User: The target is an FAD/NAD(P)-binding domain-containing protein from Gammaproteobacteria: MHTTTHTLIIGGGFAGATVAQTLEKSNIATTLIDRKDYFEVTMATLRNVADFEKVQNSPRIHYSDFLTGAFIQGNVSELTETTAVLENGDTVSFEQAIIATGSSYPSFSVAKSNQAFSLEARNEEIKTASQALAKATSVLVIGAGAVGVELAGDIAYSHPNIKVTLADAAETILASYSAKTQRKATEQLKALGVNIETNRLYQEQDGVYVDKNTGDQLNVDMTYVAIGVKANSDFMKPKLNDALTERGFIKVDDHFQVQGTTSLWAIGDVADLKDLKLAATAIPQGNELAANLIAKQQGKKTKAHKPMAEMGLIPIGQKNGVAQIPLFGTVTWKRLIDFKNKDLLIGYVFKGLGIK

The starting design is a 78-residue minibinder: MTDAEYAAEVRRRYRGMTVEDRVRAFVDLLWRYRYTDDPAERRAAVAAMVSLGYELDIPGPEESAATLRRVRREYVDA

This is the structural model for those sequences.
């Protein structure tokens, strides 16, 4: 089948869904392609696994239930400046395309699924994962970025009888954040009983995890590997390989334009940007790109992207957390922290996409 | 301006807004602060963000109020 659209959006995560909905509000027709039939508030899935009944609003919604523009469920295998080819042989021709395919953890499906591409299958996957966790007595979380910290905190809060160890190869947790953020997060994790192990490079060896620095083994009932993200850009290798870094991130200029192209843009986790790879940076990137494409169509000036300094709102358990905000630094504003802990920003994100 | 005076101004300015509305306003102001070329608009955006910070930290611990006073001093009153 051959389809034509003005603007093709490849990947329906935070950045892709945001740019799609914003362009449609300005009457720029879009088609969004994703392997999944659902949008997911991925930061909510961590608590969804740790405390399945506590997540009051579903973090998932079918694309067909909210997208203003067209939706194609499919997997892009090849991309040129004019055409996307799907794995099933279907093609989509476009005037411009936005790549927002994000990143994936190879063996950590809690954050994003590598196999559940229907909303219903994903719900079952999360429920099964939650039931398995409830039977555990010990857990190792490898990687103490925001994802690992949030997961460790939620497990410890909801399952006080589970011994939770949070490990990272770095000297600190949240190594990309300020020292004050690191200190406050450490205090809150320790208050929940989380055992923090820094300078630990745990790797799987014959079914157990071994610290490569000391040879120490850690035997636990469950391990979550929250490191080693891979940029989702393989479909660019046949024709656009020169636009990829060695790690597979998409090279872009300060207007998100893909290097060496005139019709391709990239935003979110897949793009080689200085921003942290979070929803908090991906959503603004989607809106910034949409504003520039609208301005360009109107013959108006565009604006260069300014990478946002380390920014995050990190819940630690269901009652605490820490935020790092440009200009203000590390803050623990109670109403802000409580606002995220209420529903993990599901309502906030959905409203921003035009979901009632 | 004292913390009480800022809190009163915030209550008047944002009367009827939900916490969600205030968070959205804060994010919009941060974006405006980042991208404007007008020094007066930049200063006004920071002043509004400081005001919303007092509201988002209610009841605020003393440390958070110190942060808001610092940003006001450095970027609004300077």
């Amino acid at each position: 089948m051959h389809t034509t659209t003005h603007t093709l959006i490849i990947g329906g995560g935070f950045a892709g869904a945001t740019v799609a909905q914003t362009l449609e509000k300005s009457n720029i027709a879009t088609t969004l392609i994703d392997r999944k039939d659902y949008f997911e508030v991925t930061m909510a899935t961590l608590r969804n696994v740790a405390d399945f009944e506590k997540v009051q609003n579903s973090p998932r919604i079918h694309y067909s239930d909210f997208l203003t523009g067209a939706f194609i469920q499919g997997n892009v295998s090849e991309l040129t400046e004019t055409t996307a080819v799907l794995e099933n042989g279907d093609t989509v021709s476009f005037e411009q395309a936005i790549i927002a395919t994000g990143s994936s953890y190879p063996s950590f499906s809690v954050a994003k699924s590598n196999q559940a591409f229907s909303l219903e299958a994903r719900n079952e996957e999360i429920k099964t994962a939650s039931q398995a966790l409830a039977k555990a007595t010990s857990v190792l979380v490898i990687g103490a970025g925001a994802v690992g910290v949030e997961l460790a905190g939620d497990i410890a809060y909801s399952h006080p009888n589970i011994k939770v160890t949070l490990a990272d190869a770095a000297e600190t947790i949240l190594a990309s954040y300020s020292a004050k953020t690191q200190r406050k997060a450490t205090e809150q994790l320790k208050a929940l009983g989380v055992n923090i192990e820094t300078n630990r490079l745990y790797q799987e060896q014959d079914g157990v995890y071994v610290d490569k620095n000391t040879g120490d083994q850690l035997n636990v009932d469950m391990t979550y590997v929250a490191i080693g993200v891979k940029a989702n850009s393989d479909f660019m290798k046949p024709k656009l390989n020169d636009a990829l870094t060695e790690r597979g991130f998409i090279k872009v200029d300060d207007h998100f334009q893909v290097q060496g192209t005139t019709s391709l843009w990239a935003i979110g986790d897949v793009a080689d940007l200085k921003d942290l790879k979070l929803a908090a940076t991906a959503i603004p990137q989607g809106n910034e790109l949409a504003a520039n494409l609208i301005a360009k169509q109107q013959g108006k000036k565009t604006k260069a992207h300014k990478p946002m300094a380390e920014m995050g709102l990190i819940p630690i358990g269901q009652k605490n957390g820490v935020a790092q905000i440009p200009l203000f630094g590390t803050v623990t504003w109670k109403r802000l922290i409580d606002f995220k802990n209420k529903d993990l920003l599901i309502g906030y994100v959905f409203k921003g996409l035009g979901i009632k | 301006m004292t913390d009480a005076e800022y809190a009163a101004e915030v209550r008047r300015r944002y009367r009827g807004m939900t916490v969600e509305d205030r968070v959205r306003a804060f994010v919009d102001l941060l974006w405006r602060y980042r991208y404007t070329d007008d020094p007066a608009e930049r200063r006004a955006a920071v002043a509004a963000m400081v005001s919303l910070g007092y509201e988002l930290d209610i009841p605020g611990p003393e440390e958070s109020a110190a942060t808001l006073r610092r940003v006001r001093r450095e970027y609004v009153d300077a």

Where does it sit?

Expert: Binder helices 2, 3 and 4 cover a largely hydrophobic target surface that includes I325, L327, F328, W333, F339 and Y348, with charged residues such as K180, K184 and E288 nearby. Here, residues numbered up to 78 are the binder's and higher ones are the target's. All structures and outcomes are computed, not measured by experiment. Each trial is compared with the parent sequence, meaning the best design so far.

User: In the first trial, is binding lost with I to G at position 58 and V to I at position 71?

Expert: No, a gain is predicted, and both replacements enter the parent sequence. In helix 4, the larger I71 lies against L327 and F328, as valine does. Loop residue 58 only grazes R335 either way, but its neighbour D57 gains a backbone hydrogen bond with K334, while R70 loses its bond to the F328 backbone. Glycine may help the loop adjust, though neither replacement is tested alone.

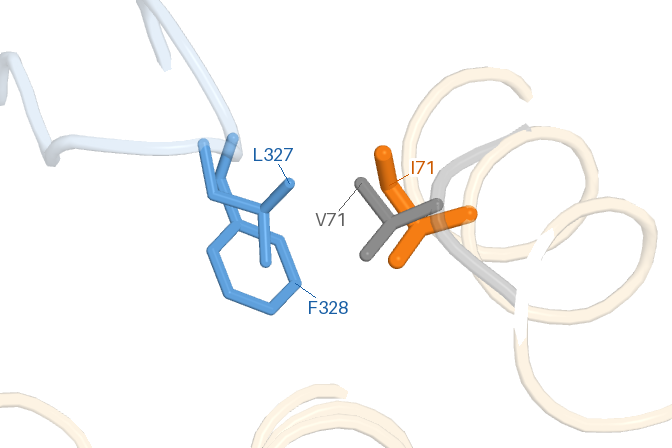
V to I at position 71 beside target L327 and F328, with the old side chain gray, the new one orange and target residues blue. These views use one predicted model apiece and draw its polar contacts as dashes; only those that persist from model to model count as bonds in the text.

User: Would R to V at position 24, Y to D at position 35 and E to V at position 63 be expected to raise or lower binding?

Expert: Lower it, most likely, so the parent sequence stays. In helix 2, V24 cannot make arginine's hydrogen bond to the Y348 backbone, and D35 puts a negative charge near E288, tyrosine's hydrogen-bond partner. In helix 4, V63 meets W333 but gives up salt bridges to K180 and K184. Any of these could contribute.

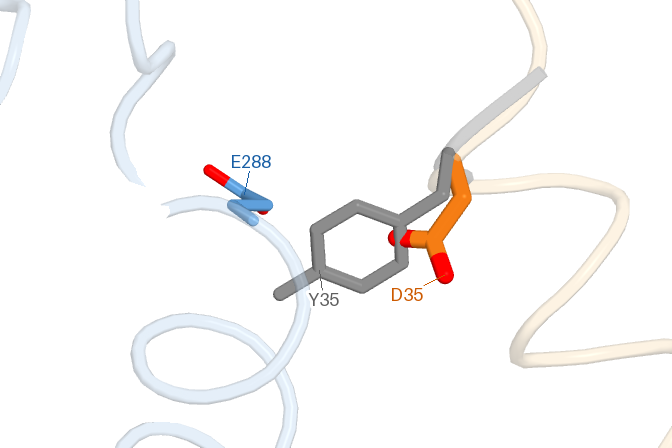
Y to D at position 35 near target E288, with the old binder laid onto the new pose.

User: After W to R at position 31, does the binder hold the target more or less avidly?

Expert: More avidly, the prediction suggests, and R31 is carried forward. Tryptophan at this helix 2 position rests on P284 and M308, whereas arginine sits near the similarly charged K303. These contacts don't explain the gain.

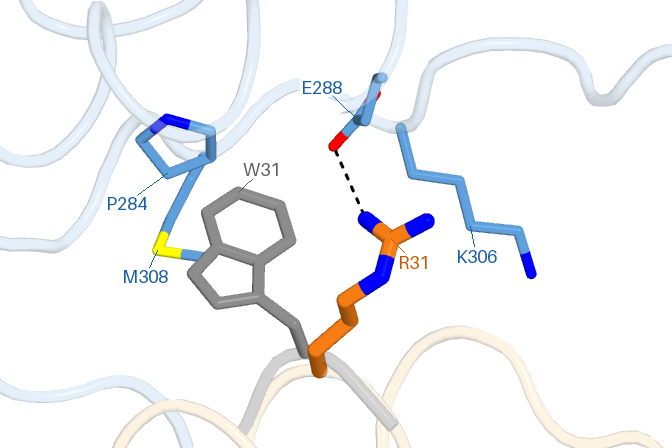
W to R at position 31, with target P284, E288, K306 and M308.

User: Does F to Y at position 26, with R to M at position 31, weaken or strengthen binding?

Expert: It weakens predicted binding, and neither is kept. In helix 2, Y26 retains phenylalanine's contacts with I325, F328 and W333, but its hydroxyl may be costly to bury there. M31 only brushes P284, E288 and M308, and Y33 loses contact with L327. The two effects can't be separated.

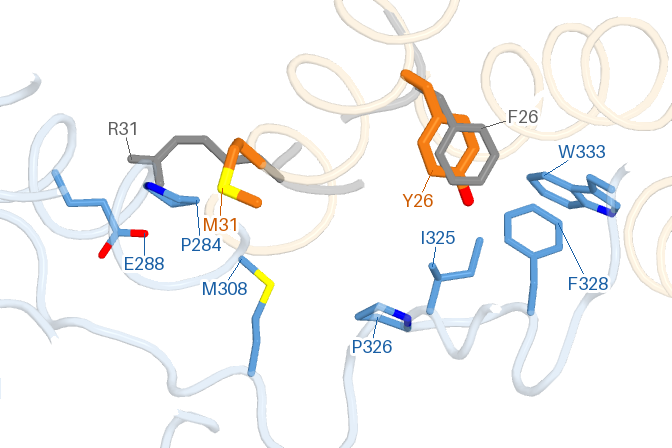
F to Y at position 26 and R to M at position 31, with target residues including P284, M308, I325, F328 and W333.

User: What's the binding outcome of F to W at position 26?

Expert: A predicted reduction, so it is dropped. Tryptophan meets the same I325, F328 and W333 as phenylalanine. No lost contact accounts for this, though the larger ring may crowd the space.

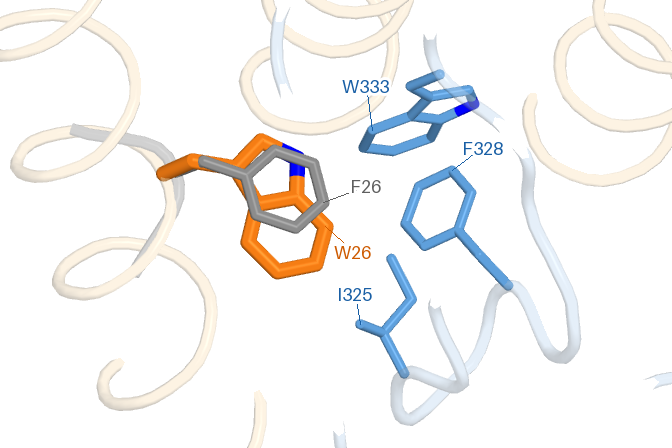
F to W at position 26 among target I325, F328 and W333.

User: Does D to M at position 57 strengthen binding?

Expert: No, modelled binding stays about the same, and the parent sequence keeps D57. At the end of helix 3, either residue leans on W333 and forms a backbone hydrogen bond with K334. That bond uses no side-chain atoms, which may explain the tolerance.

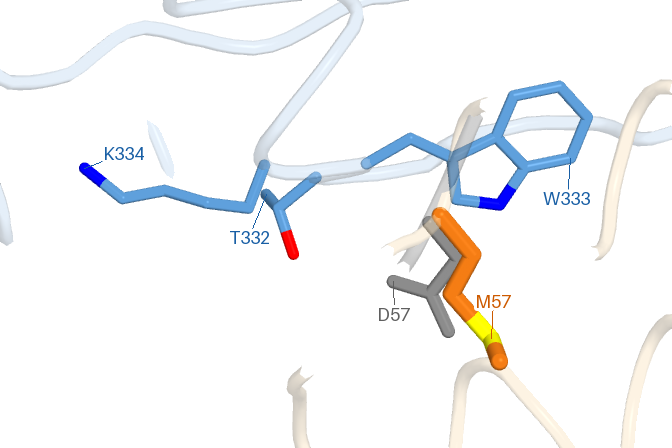
D to M at position 57 beside target T332, W333 and K334.

User: Is binding lost with R to Y at position 24, R to K at position 34 and Y to L at position 35?

Expert: Yes, predicted binding declines, and none is kept. Y24 preserves the hydrogen bond to Y348. Further along helix 2, K34 still touches M308 but lacks arginine's bonds to K306 and P307, and L35 lacks tyrosine's bonds to E288 and K306. Losing this polar network plausibly outweighs a new salt bridge from D37 to K306.

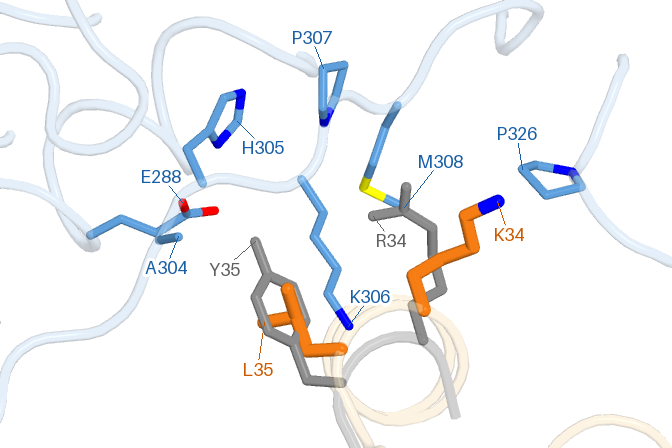
R to K at position 34 and Y to L at position 35, with target residues including E288, K306, P307 and M308.

User: Relative to the parent sequence, would Y to N at position 35 and D to F at position 57 raise or lower binding?

Expert: They would be expected to lower it, so both are set aside. N35 seems too short to make tyrosine's hydrogen bonds to E288 and K306, and R34 also loses a bond to K306. F57 stays against W333 but loses the backbone bond with K334. Either site could be responsible.

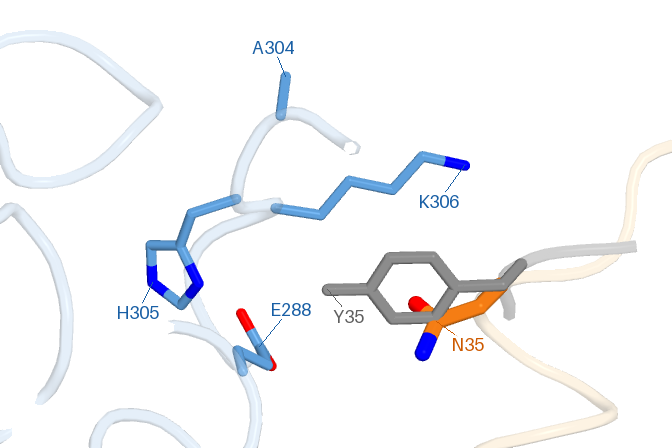
Y to N at position 35, with target E288, A304, H305 and K306.

User: After R to L at position 24 and L to N at position 30, is binding more or less avid?

Expert: Less avid, as modelled, and the parent sequence stands. L24 touches Y348 without hydrogen bonding to it, while E20 and V23 lose contact with Y348 and E20 loses its salt bridge to K351. In helix 2, N30 gains a bond to the P326 backbone but drops leucine's contact with M311. An amide may suit that nonpolar patch poorly, though this trial doesn't isolate it.

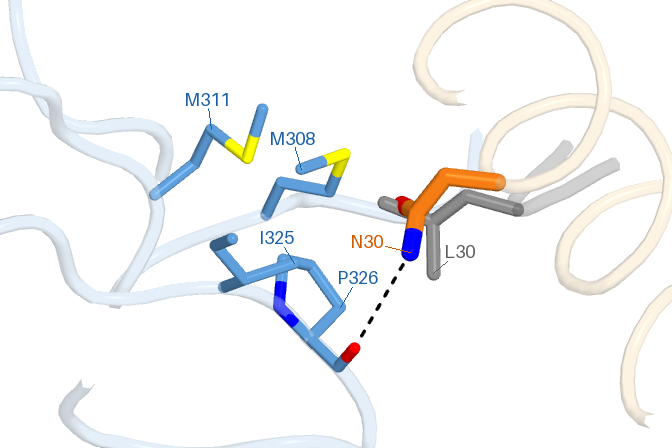
L to N at position 30, with target M308, M311, I325 and P326.

User: Does V to A at position 19, with R to M at position 24, weaken or strengthen binding?

Expert: It weakens computed binding, so neither is adopted. In helix 2, valine rests on F339, which the smaller alanine hardly reaches. M24 keeps contact with Y348 but not the hydrogen bond, and E20 comes away from Y348. Both replacements may loosen this end of the helix.

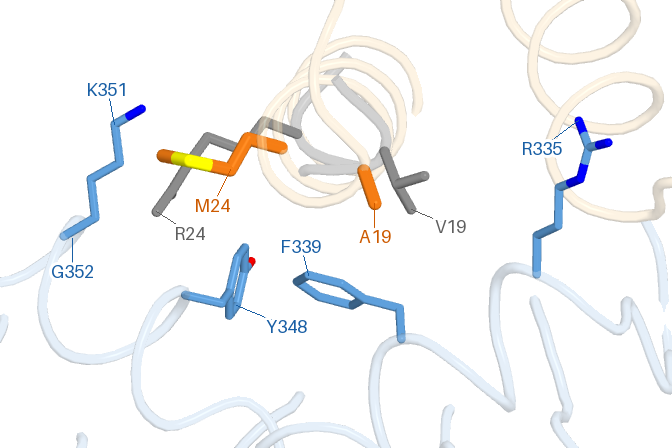
V to A at position 19 and R to M at position 24, with target residues including F339, Y348 and K351.

User: What's the outcome of R to Q at position 34, P to L at position 59 and I to M at position 71?

Expert: No meaningful shift in predicted binding, so the parent sequence stays. Q34 trades arginine's bonds to K306 and P307 for one to the A309 backbone, and D37 gains a salt bridge to K306. Loop residue 59 loses a faint contact with R335, and M71 covers L327 and F328 like isoleucine. Gains and losses may cancel.

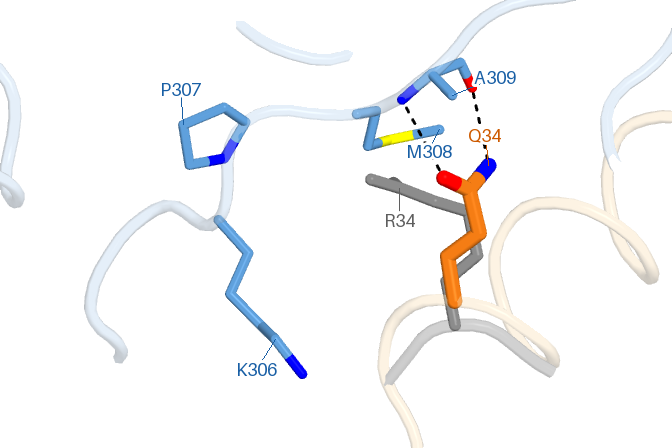
R to Q at position 34 beside target K306, P307, M308 and A309.

User: Does V to I at position 19 strengthen binding?

Expert: No, it is predicted to stay about level, and V19 remains. Isoleucine keeps the F339 contact and also reaches R335, apparently to little benefit.

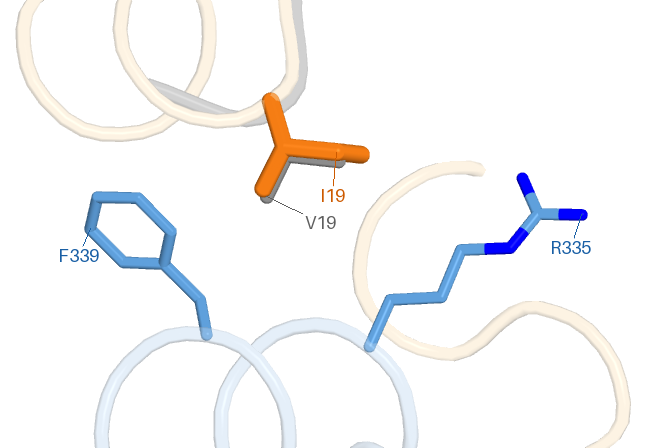
V to I at position 19, with target R335 and F339.

User: Is binding lost with G to Y at position 53?

Expert: Yes, predicted binding falls sharply, so glycine stays. In helix 3, G53 just skims W333. Tyrosine presses against it, while E20 loses its salt bridge to K351 and V23 its contact with Y348. A bulky ring in a tight space may push the binder out of position.

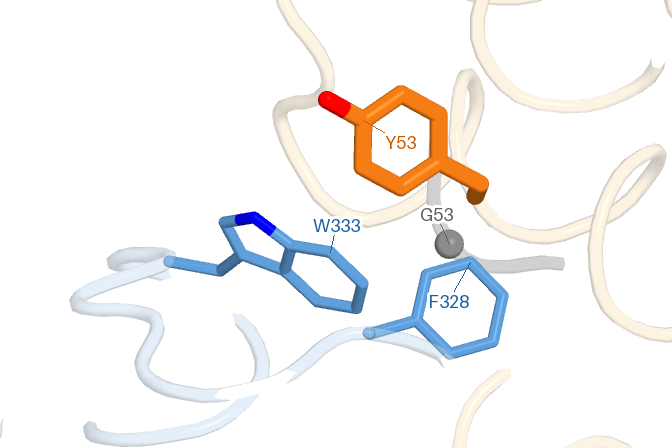
G to Y at position 53 beside target F328 and W333.

User: Would D to I at position 3, F to L at position 26 and T to I at position 67 be expected to raise or lower binding?

Expert: Raise it, most likely, and all three join the parent sequence. In helix 4, threonine barely reaches F328, whereas I67 settles against F328 and V331. L26 gives up phenylalanine's close packing and only brushes I325 and W333, but L30 now meets I325. Position 3, in helix 1, has no lasting target contact either way. A better hydrophobic fit is plausible, but no single replacement can be credited.

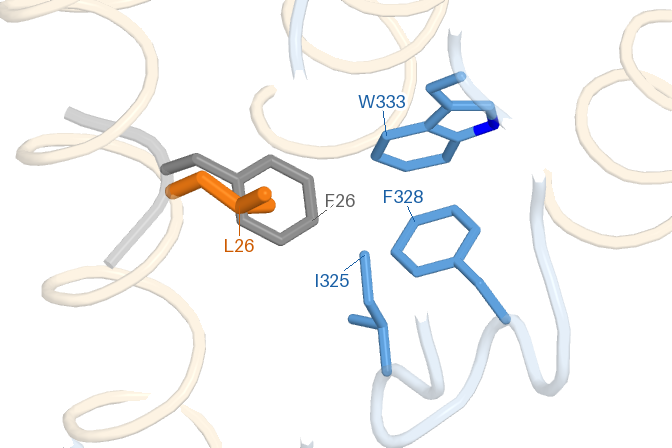
F to L at position 26 among target I325, F328 and W333.

User: After L to M at position 56 and P to T at position 61, does the binder bind more or less avidly?

Expert: Apparently neither; modelled binding looks unchanged, and neither is kept. In helix 3, M56 preserves leucine's W333 contact and backbone bonds with R335 and L336. It adds packing with L336 and a backbone bond with K334, while D57 loses its own. Loop residue 61 loses a slight contact with T332. Methionine seems a workable hydrophobic substitute.

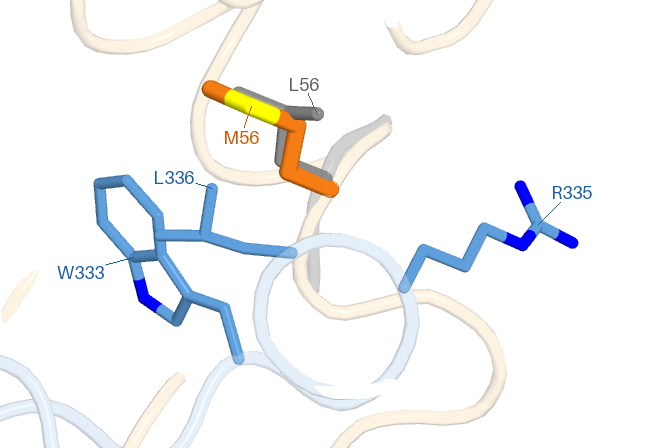
L to M at position 56, with target W333, R335 and L336.

User: Does L to D at position 56, with I to A at position 67, weaken or strengthen binding?

Expert: It greatly weakens predicted binding, and both are discarded. D56 forms a salt bridge with R335 but loses the W333 contact and the backbone bonds with R335 and L336. A67 loses V331 and scarcely reaches F328, while V50 leaves F328 and D57 leaves W333. Together, the replacements probably uncover too much hydrophobic surface for a salt bridge to compensate.

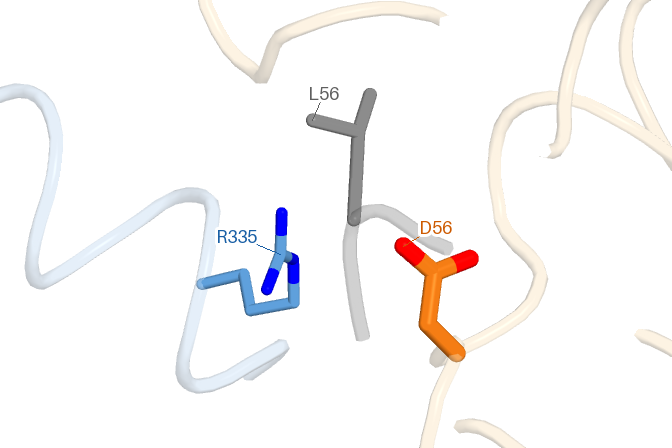
L to D at position 56 near target R335, with the old binder laid onto the new pose.

User: Which design is best overall?

Expert: The design from trial 14, which differs from the start by I3, L26, R31, G58, I67 and I71. It is predicted to bind far better than the start, with a confidently modelled interface.

Its sequence is: MTIAEYAAEVRRRYRGMTVEDRVRALVDLLRRYRYTDDPAERRAAVAAMVSLGYELDGPGPEESAAILRRIRREYVDA

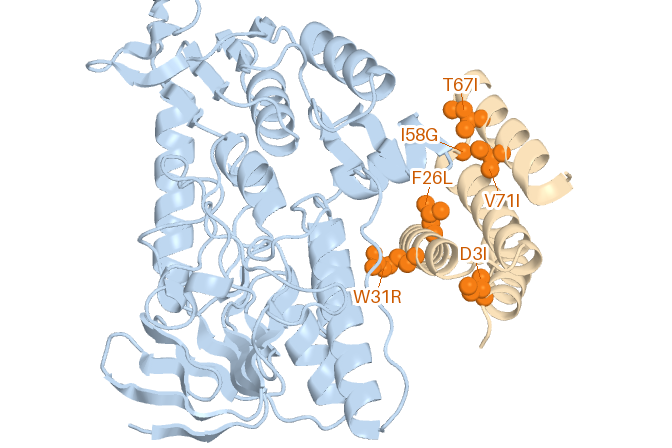
The final complex, with the target pale blue, the binder pale orange and side chains that differ from the start as orange spheres.

User: What does this target want from a binder?

Expert: The predictions favor hydrophobic cover from I325 to W333, supplied by binder L30, Y33, M49, V50, L56, I67, L68, I71 and Y75. Position 56 accepts leucine or methionine, and the backbone of residues 56 and 57 pairs with target K334 to L336. Nonpolar V19 and V23 cover F339.

Around that core, they favor side chains long enough to reach polar partners: E20 to K351, R24 to the Y348 backbone, Y35 to E288 and K306, and E63 to K180 and K184. Position 34 hydrogen bonds to target backbone as arginine or, in one combination, glutamine. Arginine is preferred to tryptophan at position 31, for unclear reasons.

The clearest things to avoid are tyrosine at position 53 and tryptophan at position 26, probably for their bulk. The predictions also disfavor aspartate at 56, alanine at 19 or 67, asparagine at 30, and replacing R24 or Y35, though that evidence comes only from combined replacements.